Walking through a designed binder for a Thiothrix replication protein

The target is the STY4526/YPO1902 family pathogenicity island replication protein from Thiothrix, possibly one domain of it.

Target sequence: MSIIDDDVMSLEDMAQAMLSESQHAILANKPEPLREAVYRRVEASLRLSAHWHMKACYGSGIDPVIFERVLANEQRILNAHAAHQQMLTDLIKGGASFMVMRTVLGINKTTFNRLRKELEISESPSKCIDDALSVRIYRKWEALDRSISADVLLQLHEFSGISISAIWNLLQDWQQVSLKAENRRR

Starting binder: MTKEEILELIKEFRDSTSDKIDKLLEKLKNSSDSEEQMDILFDIFLVFLQGSIKFFKKLYKKSKE

This is the structural model for those sequences.
Amino acid sequence: MSIIDDDVMSLEDMAQAMLSESQHAILANKPEPLREAVYRRVEASLRLSAHWHMKACYGSGIDPVIFERVLANEQRILNAHAAHQQMLTDLIKGGASFMVMRTVLGINKTTFNRLRKELEISESPSKCIDDALSVRIYRKWEALDRSISADVLLQLHEFSGISISAIWNLLQDWQQVSLKAENRRR
Amino acid sequence: MTKEEILELIKEFRDSTSDKIDKLLEKLKNSSDSEEQMDILFDIFLVFLQGSIKFFKKLYKKSKE
């Protein structure tokens, strides 16, 4: 139940009014994702405060256990988002193809092309893979439990200097060989 | 409550948070690191949350009058 009638002033209207004209001007000059993130933080604070006021303000105040849980959860969400964005950046800079990005992280072509443009990636670096380097990459992959994940691809890229798309192709080939060996023992 | 009364309380919110939010928005403007940007957004959330708690406390008190 709302303390304020929506006909008088909506929560969205209050959120807009909570920022000064100078603050709106600063945000108008920023990319939309950043501007929207700030507006979402204003709205989230209003919704949480209204909810807590309805449940806690009449003699007990705000429950500090719930308050700390909300803060921790918000921090966890923001930290996960930052880590995910850094992972996308690192993979693309390391030469991940759209196929790799789609398969490993599920991003669509539009998002992939936008990220490449923002990072000013025009060509993938290339480095030839000789047999000695291939063996070293394989041994490192075994040490990572032969998994194929964004983290593993990044570690192998950092270890070898080889593009992530080339590493992906190697791992696909090696995984197929391992599967065939396992099937013969069965 | 009237819209004018709500806007007066919103002005008090703006006045009490303005300095902190201005500093945080300037830090956000100058940041290019994703992790730093998310930390700044969390700080912005905390400032707004503290101010919003005070705002709704006053709003509820006046609505009972």
């Amino acid at each position: 139940m709302s303390i304020i009638d929506d006909d008088v002033m909506s929560l969205e209207d209050m959120a807009q009014a909570m920022l000064s004209e100078s603050q709106h001007a600063i945000l108008a000059n920023k990319p939309e994702p950043l501007r929207e993130a700030v507006y979402r933080r204003v709205e989230a604070s209003l919704r949480l405060s209204a909810h807590w006021h309805m449940k806690a303000c009449y003699g007990s105040g705000i429950d500090p256990v719930i308050f700390e849980r909300v803060l921790a959860n918000e921090q966890r969400i923001l930290n996960a988002h930052a880590a995910h964005q850094q992972m996308l950046t690192d993979l693309i800079k390391g030469g991940a193809s759209f196929m790799v990005m789609r398969t490993v992280l599920g991003i669509n072509k539009t998002t992939f092309n936008r990220l490449r443009k923002e990072l000013e990636i025009s060509e993938s670096p290339s480095k030839c893979i000789d047999d000695a380097l291939s063996v070293r990459i394989y041994r490192k992959w075994e040490a990572l439990d032969r998994s194929i994940s964004a983290d593993v691809l990044l570690q192998l890229h950092e270890f070898s200097g080889i593009s992530i798309s080339a590493i992906w192709n190697l791992l696909q080939d090696w995984q197929q060989v391992s599967l065939k060996a396992e099937n013969r023992r069965r | 409550m009237t819209k004018e009364e709500i806007l007066e309380l919103i002005k008090e919110f703006r006045d009490s948070t303005s300095d902190k939010i201005d500093k945080l928005l300037e830090k956000l403007k100058n940041s290019s690191d994703s992790e730093e940007q998310m930390d700044i957004l969390f700080d912005i959330f905390l400032v707004f949350l503290q101010g919003s708690i005070k705002f709704f406390k006053k709003l509820y008190k006046k609505s009972k009058e």

The structures here are computed, and every change in binding is likewise a prediction, not a measurement.

1. The first variant makes three swaps in the binder: L28F on helix 1, and L59M and Y60L near the end of helix 2. Affinity after L28F/L59M/Y60L is predicted to stand below that of the best design so far, here the starting binder, which is kept. In that binder, Leu28 touches the target's Leu34, Leu59 rests on Ile3 and Ile4, and Tyr60 lies against His53 and Cys57. The model cannot place the variant with confidence, so its new contacts can't be read. Losing the aromatic ring beside His53 may hurt, but the three swaps can't be separated.

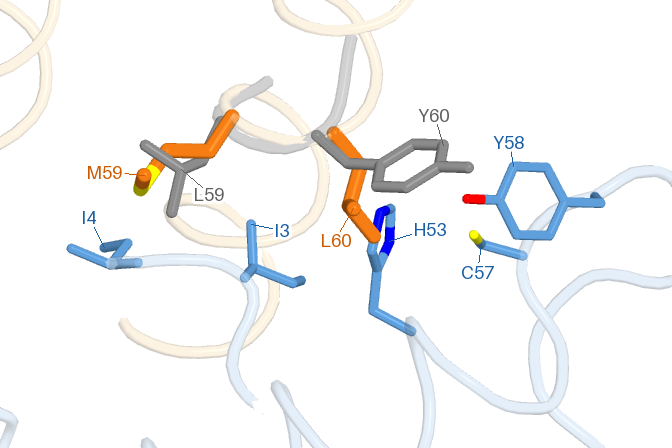
Y60L and L59M in close-up, the variant laid onto the earlier design's pose, with the old side chains gray, the new ones orange and the target's Ile3, Ile4, His53, Cys57 and Tyr58 blue. The close-ups each come from a single predicted structure, whose polar contacts are dashed; the text counts only contacts that most of the models share.

2. The next variant carries S52Q and F56W, one helical turn apart on helix 2. S52Q/F56W is predicted to improve binding, and both swaps are carried forward. Ser52 hydrogen-bonds to the target's Ser45 and touches Leu46. Gln52 keeps both, reaches Met18, and adds side-chain hydrogen bonds to the backbone of Val42 and Leu46. Phe56 sits against Leu46, Ser49, Ala50 and His53. Trp56 keeps these, adds Ile3, Ile4, Leu11 and Met14, and hydrogen-bonds to Ser49 and the backbone of Leu46. Larger side chains that can also hydrogen-bond probably suit this mixed surface, though the pair was tested only together.

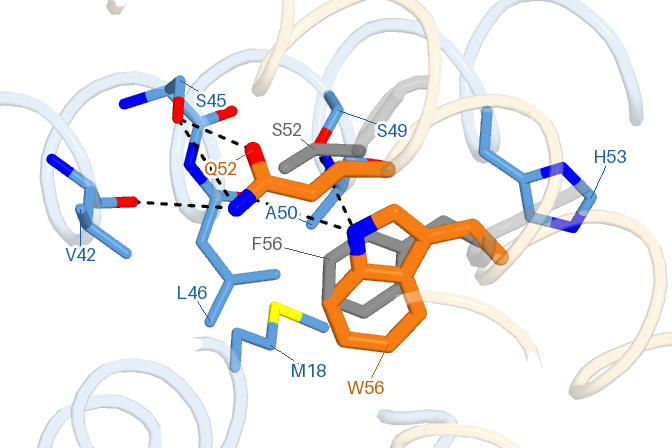
F56W and S52Q in close-up, with the target's Met18, Val42, Ser45, Leu46, Ser49, Ala50 and His53.

3. Here the swaps are K3F, at the start of helix 1, and L49M, in the middle of helix 2. Note: K3F/L49M is expected to weaken the complex with the target, and by a large margin, so the best design so far stands. Lys3 only grazes the target's Val8 and Met9, whereas Leu49 is well packed against Ser45, Leu48, Ser49 and Trp52. No trustworthy placement emerges for the variant. Methionine is still greasy, so polarity doesn't explain the drop; perhaps its different shape fits less well, but K3F may share the blame.

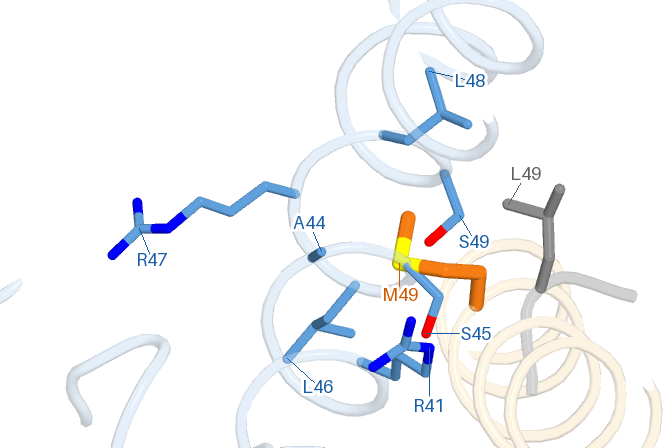
L49M in close-up, the variant laid onto the earlier design's pose, with the target's Arg41, Ala44, Ser45, Leu46, Arg47, Leu48 and Ser49.

4. A single swap follows: K29S, toward the end of helix 1. The K29S variant binds the target better, probably, and becomes the best design so far. Lys29 lies against the target's Lys30, and its backbone hydrogen-bonds to that residue. Ser29 hydrogen-bonds to Lys30 through its side chain instead. A likely reason is charge: two lysines side by side repel each other, while a small, neutral serine does not.

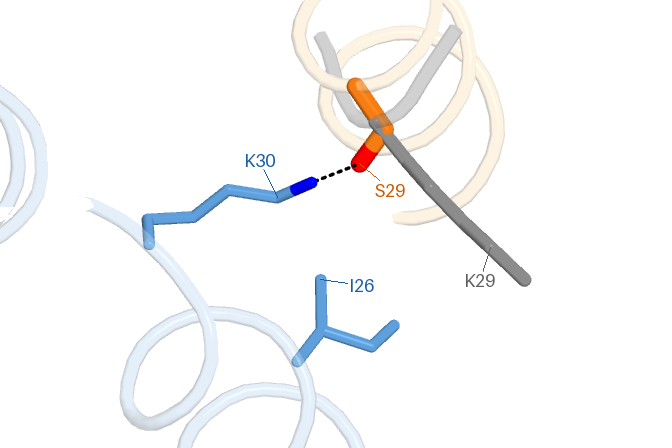
K29S in close-up, with the target's Ile26 and Lys30.

5. This variant combines F48N, L49M and Q52L, all on the stretch of helix 2 that faces the target. Once F48N/L49M/Q52L is made, the binder is predicted to grip the target far more loosely than the best design so far does, and that design is retained. Phe48 touches the target's Leu19 and Val42, Leu49 packs among Ser45, Leu48, Ser49 and Phe67, and Gln52 holds its hydrogen bonds around Ser45. The variant has no dependable pose. Asparagine is a poor match for greasy Leu19 and Val42, and leucine cannot make glutamine's side-chain hydrogen bonds, so either could contribute.

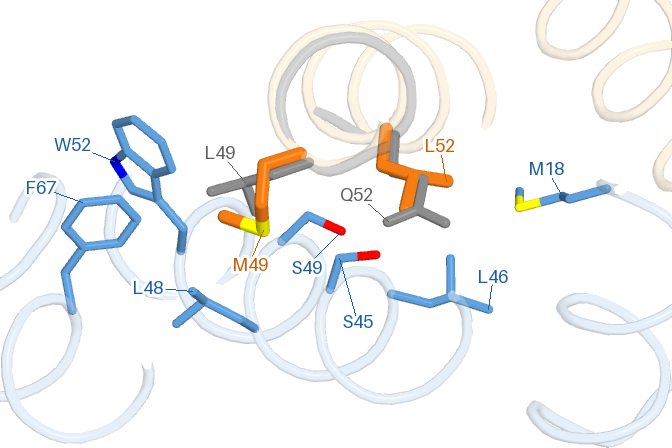
Q52L and L49M in close-up, the variant laid onto the earlier design's pose, with the target's Met18, Ser45, Leu46, Leu48, Ser49, Trp52 and Phe67.

6. R14W is tried alone, midway along helix 1. Affinity after R14W is predicted to stand below that of the best design so far, which stays in place. Arg14 hydrogen-bonds to the backbone of the target's Ala17 and touches Met18 and Ser20. Trp14 keeps the hydrogen bond and Met18 but loses Ser20. Elsewhere, Phe48 gains Met18 and Trp56 loses Ile3. These are small changes and don't fully explain the result; the lost positive charge may matter too.

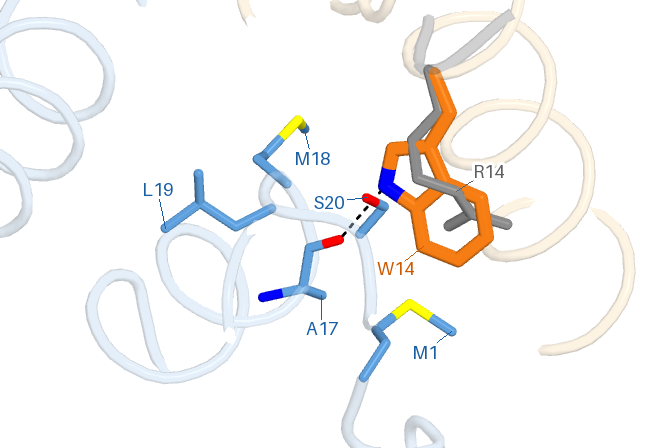
R14W in close-up, the old binder laid onto the new pose, with the target's Met1, Ala17, Met18, Leu19 and Ser20.

7. Three distant positions change together: L7N on helix 1, and F45L and K57F on helix 2. L7N/F45L/K57F is predicted to weaken binding severely, so the best design so far is unchanged. Leu7 rests on the target's Met9, but Asn7 scarcely reaches it. Phe45 spans Arg41, Ala44, Ser45, Leu71 and Glu74; Leu45 gives up Ala44 and Leu71. Lys57 lies against His53, where Phe57 makes only slight contact. Ile6 also loses Met9. Less greasy contact is a plausible cause, but no single swap can be held responsible.

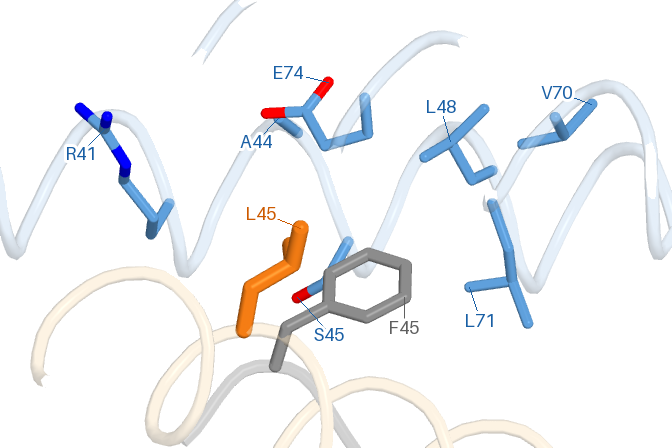
F45L in close-up, with the target's Arg41, Ala44, Ser45, Leu48, Val70, Leu71 and Glu74.

8. F48L is now tried by itself on helix 2. Note: F48L is expected to leave the complex with the target about unchanged, so the best design so far keeps its Phe48. That phenylalanine touches the target's Leu19 and Val42, while Leu48 holds only Val42. Arg14 picks up Leu19, and Phe42 picks up Glu74, but Gln52 loses Met18 and its hydrogen bond to the backbone of Val42. Both side chains are greasy, which probably explains why the site accepts either.

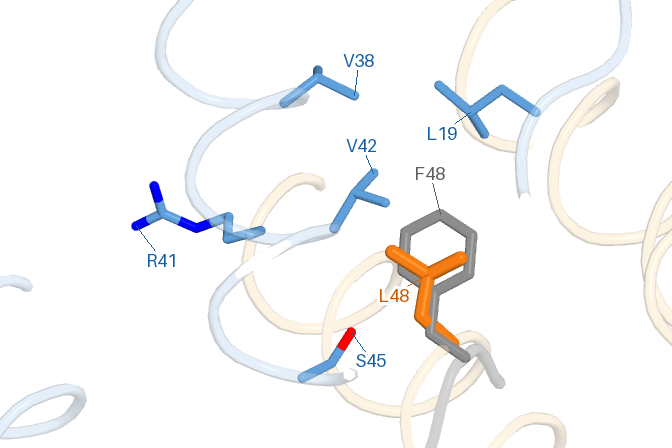
F48L in close-up, with the target's Leu19, Val38, Arg41, Val42 and Ser45.

9. L59Q is another single swap, near the end of helix 2. The L59Q variant binds the target worse, probably, and is not carried forward. Leu59 packs against the target's Ile4; Gln59 finds no lasting partner, and the whole binder shifts. Ile6, Arg14 and Phe48 each gain a contact, but Leu49 loses Ser49, and Gln52 loses its packing on Ser45 and its hydrogen bond to the backbone of Val42. A polar side chain is likely a poor substitute beside a greasy isoleucine.

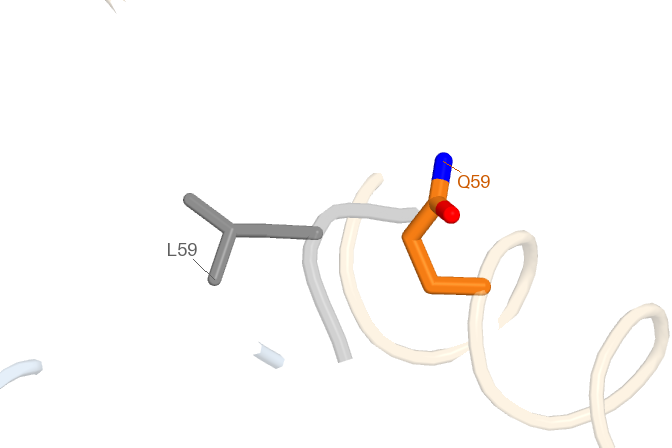
L59Q in close-up, the old binder laid onto the new pose, with no target residue close enough to be drawn.

10. F48L returns, now joined by F55L and Y60H farther along helix 2. Once F48L/F55L/Y60H is made, the binder is predicted to grip the target more tightly than the best design so far does, and all three swaps are kept. Leu48 again holds Val42 without Leu19. Phe55 touches the target's Met14 and Met18, and Leu55 keeps only Met18. Tyr60 lies on His53 and Cys57; His60 keeps both, adds Ile3, and hydrogen-bonds to His53 and Tyr58. Since F48L alone made little difference, the gain probably involves the other two, perhaps through the new polar contacts of His60.

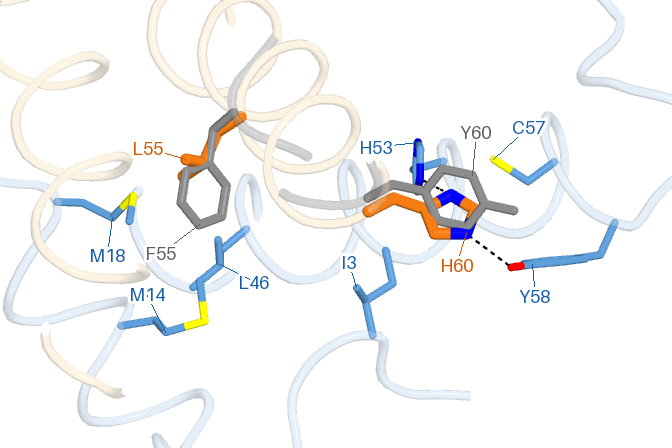
Y60H and F55L in close-up, with the target's Ile3, Met14, Met18, Leu46, His53, Cys57 and Tyr58.

11. Two more helix 2 swaps come next: F42H and K57R. Affinity after F42H/K57R is predicted to stand above that of the best design so far, and the pair is carried forward. Yet contacts are lost. Phe42 packs on the target's Leu71 and Gln75, whereas His42 merely brushes Arg41. Residue 57 makes only light contact with His53 either way. Met38 loses Leu78, and His60 loses its hydrogen bonds to His53 and Tyr58. The contacts do not explain this improvement.

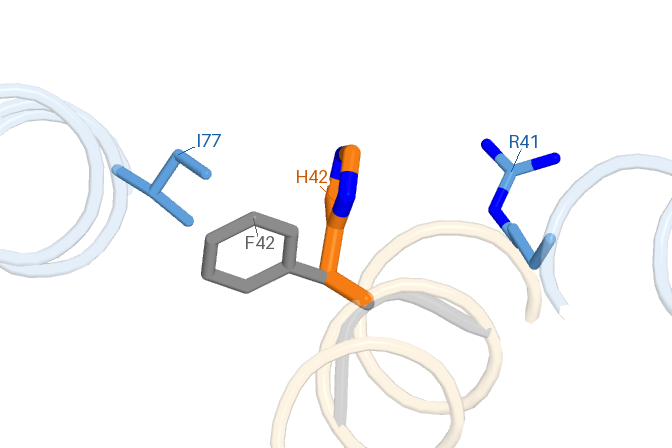
F42H in close-up, the old binder laid onto the new pose, with the target's Arg41 and Ile77.

12. R14F on helix 1 is paired with L48A on helix 2. R14F/L48A is predicted to weaken binding greatly, so the best design so far holds. Arg14 hydrogen-bonds to the backbone of the target's Ala17 and touches Met18, Leu19 and Ser20, while Leu48 packs on Val42. The model gives no reliable position for the variant. Phenylalanine's side chain cannot hydrogen-bond as arginine's does, and alanine offers less greasy surface; either loss, or both, may be at work.

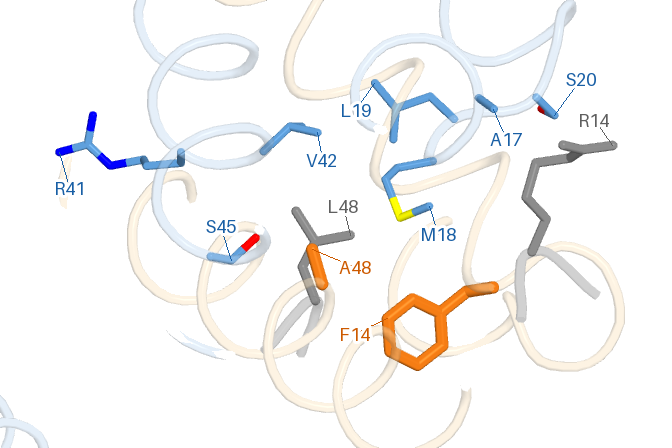
R14F and L48A in close-up, the variant laid onto the earlier design's pose, with the target's Ala17, Met18, Leu19, Ser20, Arg41, Val42 and Ser45.

13. L25V on helix 1 is combined with E35T at the start of helix 2 and S63L near the binder's end. Note: L25V/E35T/S63L is expected to weaken the complex with the target, and none of the three is kept. Leu25 touches the target's Gln23; Val25 moves to Ile26 and Leu27. Leu63 packs on Ile3, which Ser63 only grazed. Glu35, however, hydrogen-bonds to His84, and Thr35 has no stable contact. Ser29 also loses its hydrogen bond to Lys30. The lost acid beside a histidine is a plausible cause, though not an isolated one.

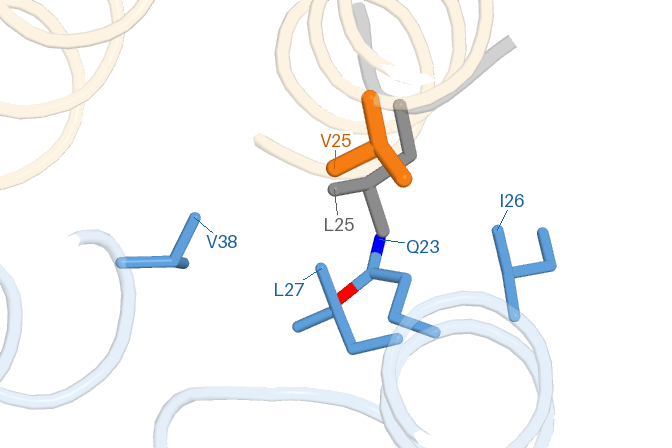
L25V in close-up, with the target's Gln23, Ile26, Leu27 and Val38.

14. L46H and L48R sit two residues apart on helix 2. The L46H/L48R variant binds the target far worse, probably, and the best design so far remains. Leu46 has no lasting contact with the target, while Leu48 packs on Val42. The variant's pose is too uncertain to interpret. A charged arginine is likely ill suited to greasy Val42, but the part played by L46H is unknown.

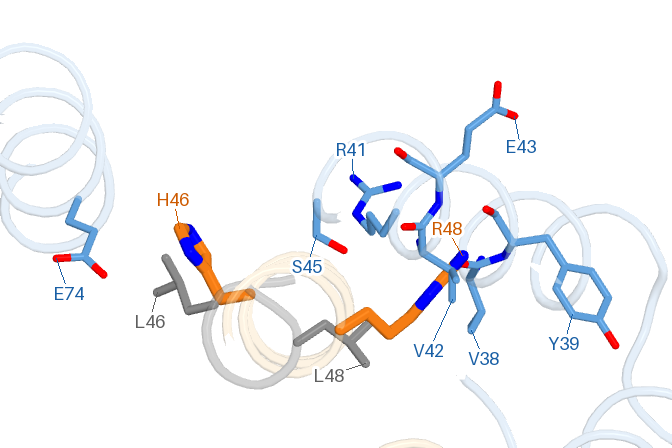
L48R and L46H in close-up, the variant laid onto the earlier design's pose, with the target's Val38, Tyr39, Arg41, Val42, Glu43, Ser45 and Glu74.

15. Three helix 2 positions change here: D39H, Q52T and H60W. Once D39H/Q52T/H60W is made, the binder is predicted to grip the target more loosely than the best design so far does, and that design is kept. Asp39 hydrogen-bonds to the target's His81, but His39 has no steady partner. Thr52 still touches Met18, Ser45 and Leu46, with hydrogen bonds now to Ser49 and the backbone of Ser45. Trp60 even adds Ile3 and Tyr58. Losing the acid opposite His81 may outweigh these gains, though the swaps were not tested apart.

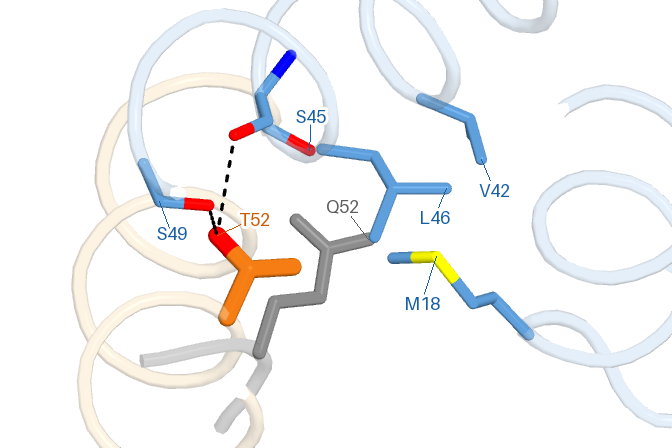
Q52T in close-up, with the target's Met18, Val42, Ser45, Leu46 and Ser49.

16. This variant joins I6S on helix 1 with Q37E and L49R on helix 2. Affinity after I6S/Q37E/L49R is predicted to stand far below that of the best design so far, which is unchanged. Ile6 packs on the target's Ile4 and Met9, Gln37 on Leu34, and Leu49 on Ser45, Leu48 and Ser49. No pose can be trusted for the variant. All three swaps put a polar or charged group where there is greasy contact, which probably costs binding, but their shares are unknown.

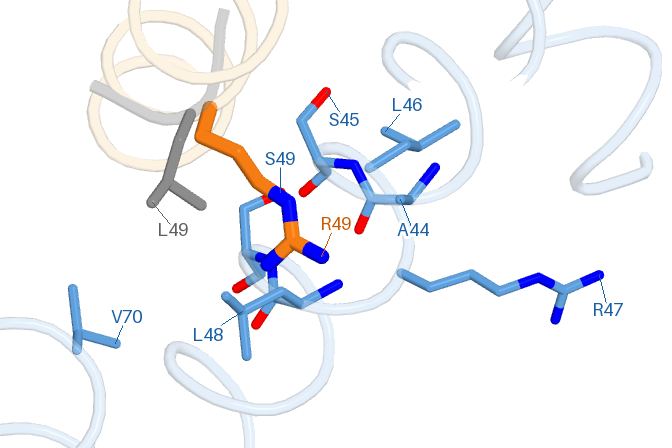
L49R in close-up, the variant laid onto the earlier design's pose, with the target's Ala44, Ser45, Leu46, Arg47, Leu48, Ser49 and Val70.

The overall best is the design reached with F42H/K57R, predicted to bind far better than the starting binder.

Final binder: MTKEEILELIKEFRDSTSDKIDKLLEKLSNSSDSEEQMDILHDIFLVLLQGQIKLWRKLHKKSKE

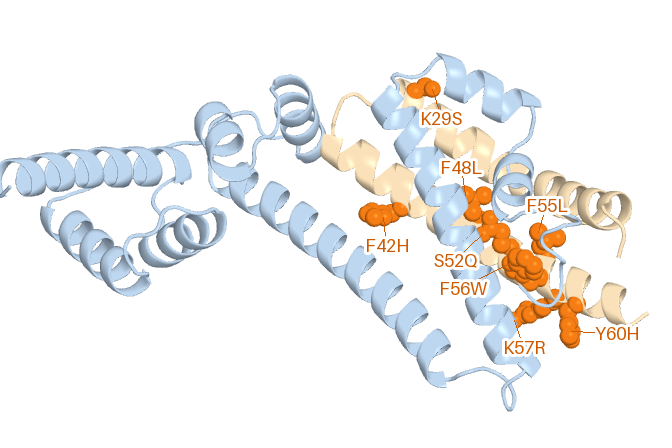
The whole final complex, target pale blue and binder pale orange, with the side chains that differ from the start shown as orange spheres.

What this target wants from a binder, as far as the predictions show, is a greasy core with well-placed polar contacts around it. On helix 1, Ile6, Leu7 and Ile10 cover the target's Met9, and the predictions favor keeping them greasy, although Ile10 was never changed and the other two only in company. Arg14 looks worth keeping: tryptophan alone was worse there, and phenylalanine was part of a much weaker variant. At position 29, beside Lys30, small neutral serine is favored over lysine.

On helix 2, Leu49 deserves caution, since every variant that altered it fell far behind, always with other swaps present. Position 48 accepts phenylalanine or leucine, while alanine, asparagine and arginine appeared only in much weaker variants. Leu59 should stay greasy beside Ile4. Gln52 and Trp56 are favored as a pair, joining broad contact to hydrogen bonds around Ser45 and Ser49. Glu35 and Asp39, facing His84 and His81, are best left acidic, though that advice rests on combined swaps. His60 belongs to the best design, but its own share is unproven.

The predictions advise against polar or charged groups over the greasy patches, and against a positive charge next to Lys30. They also warn against counting contacts alone: F42H came with fewer, yet its variant was favored. Whether any of these designs binds in reality remains unknown.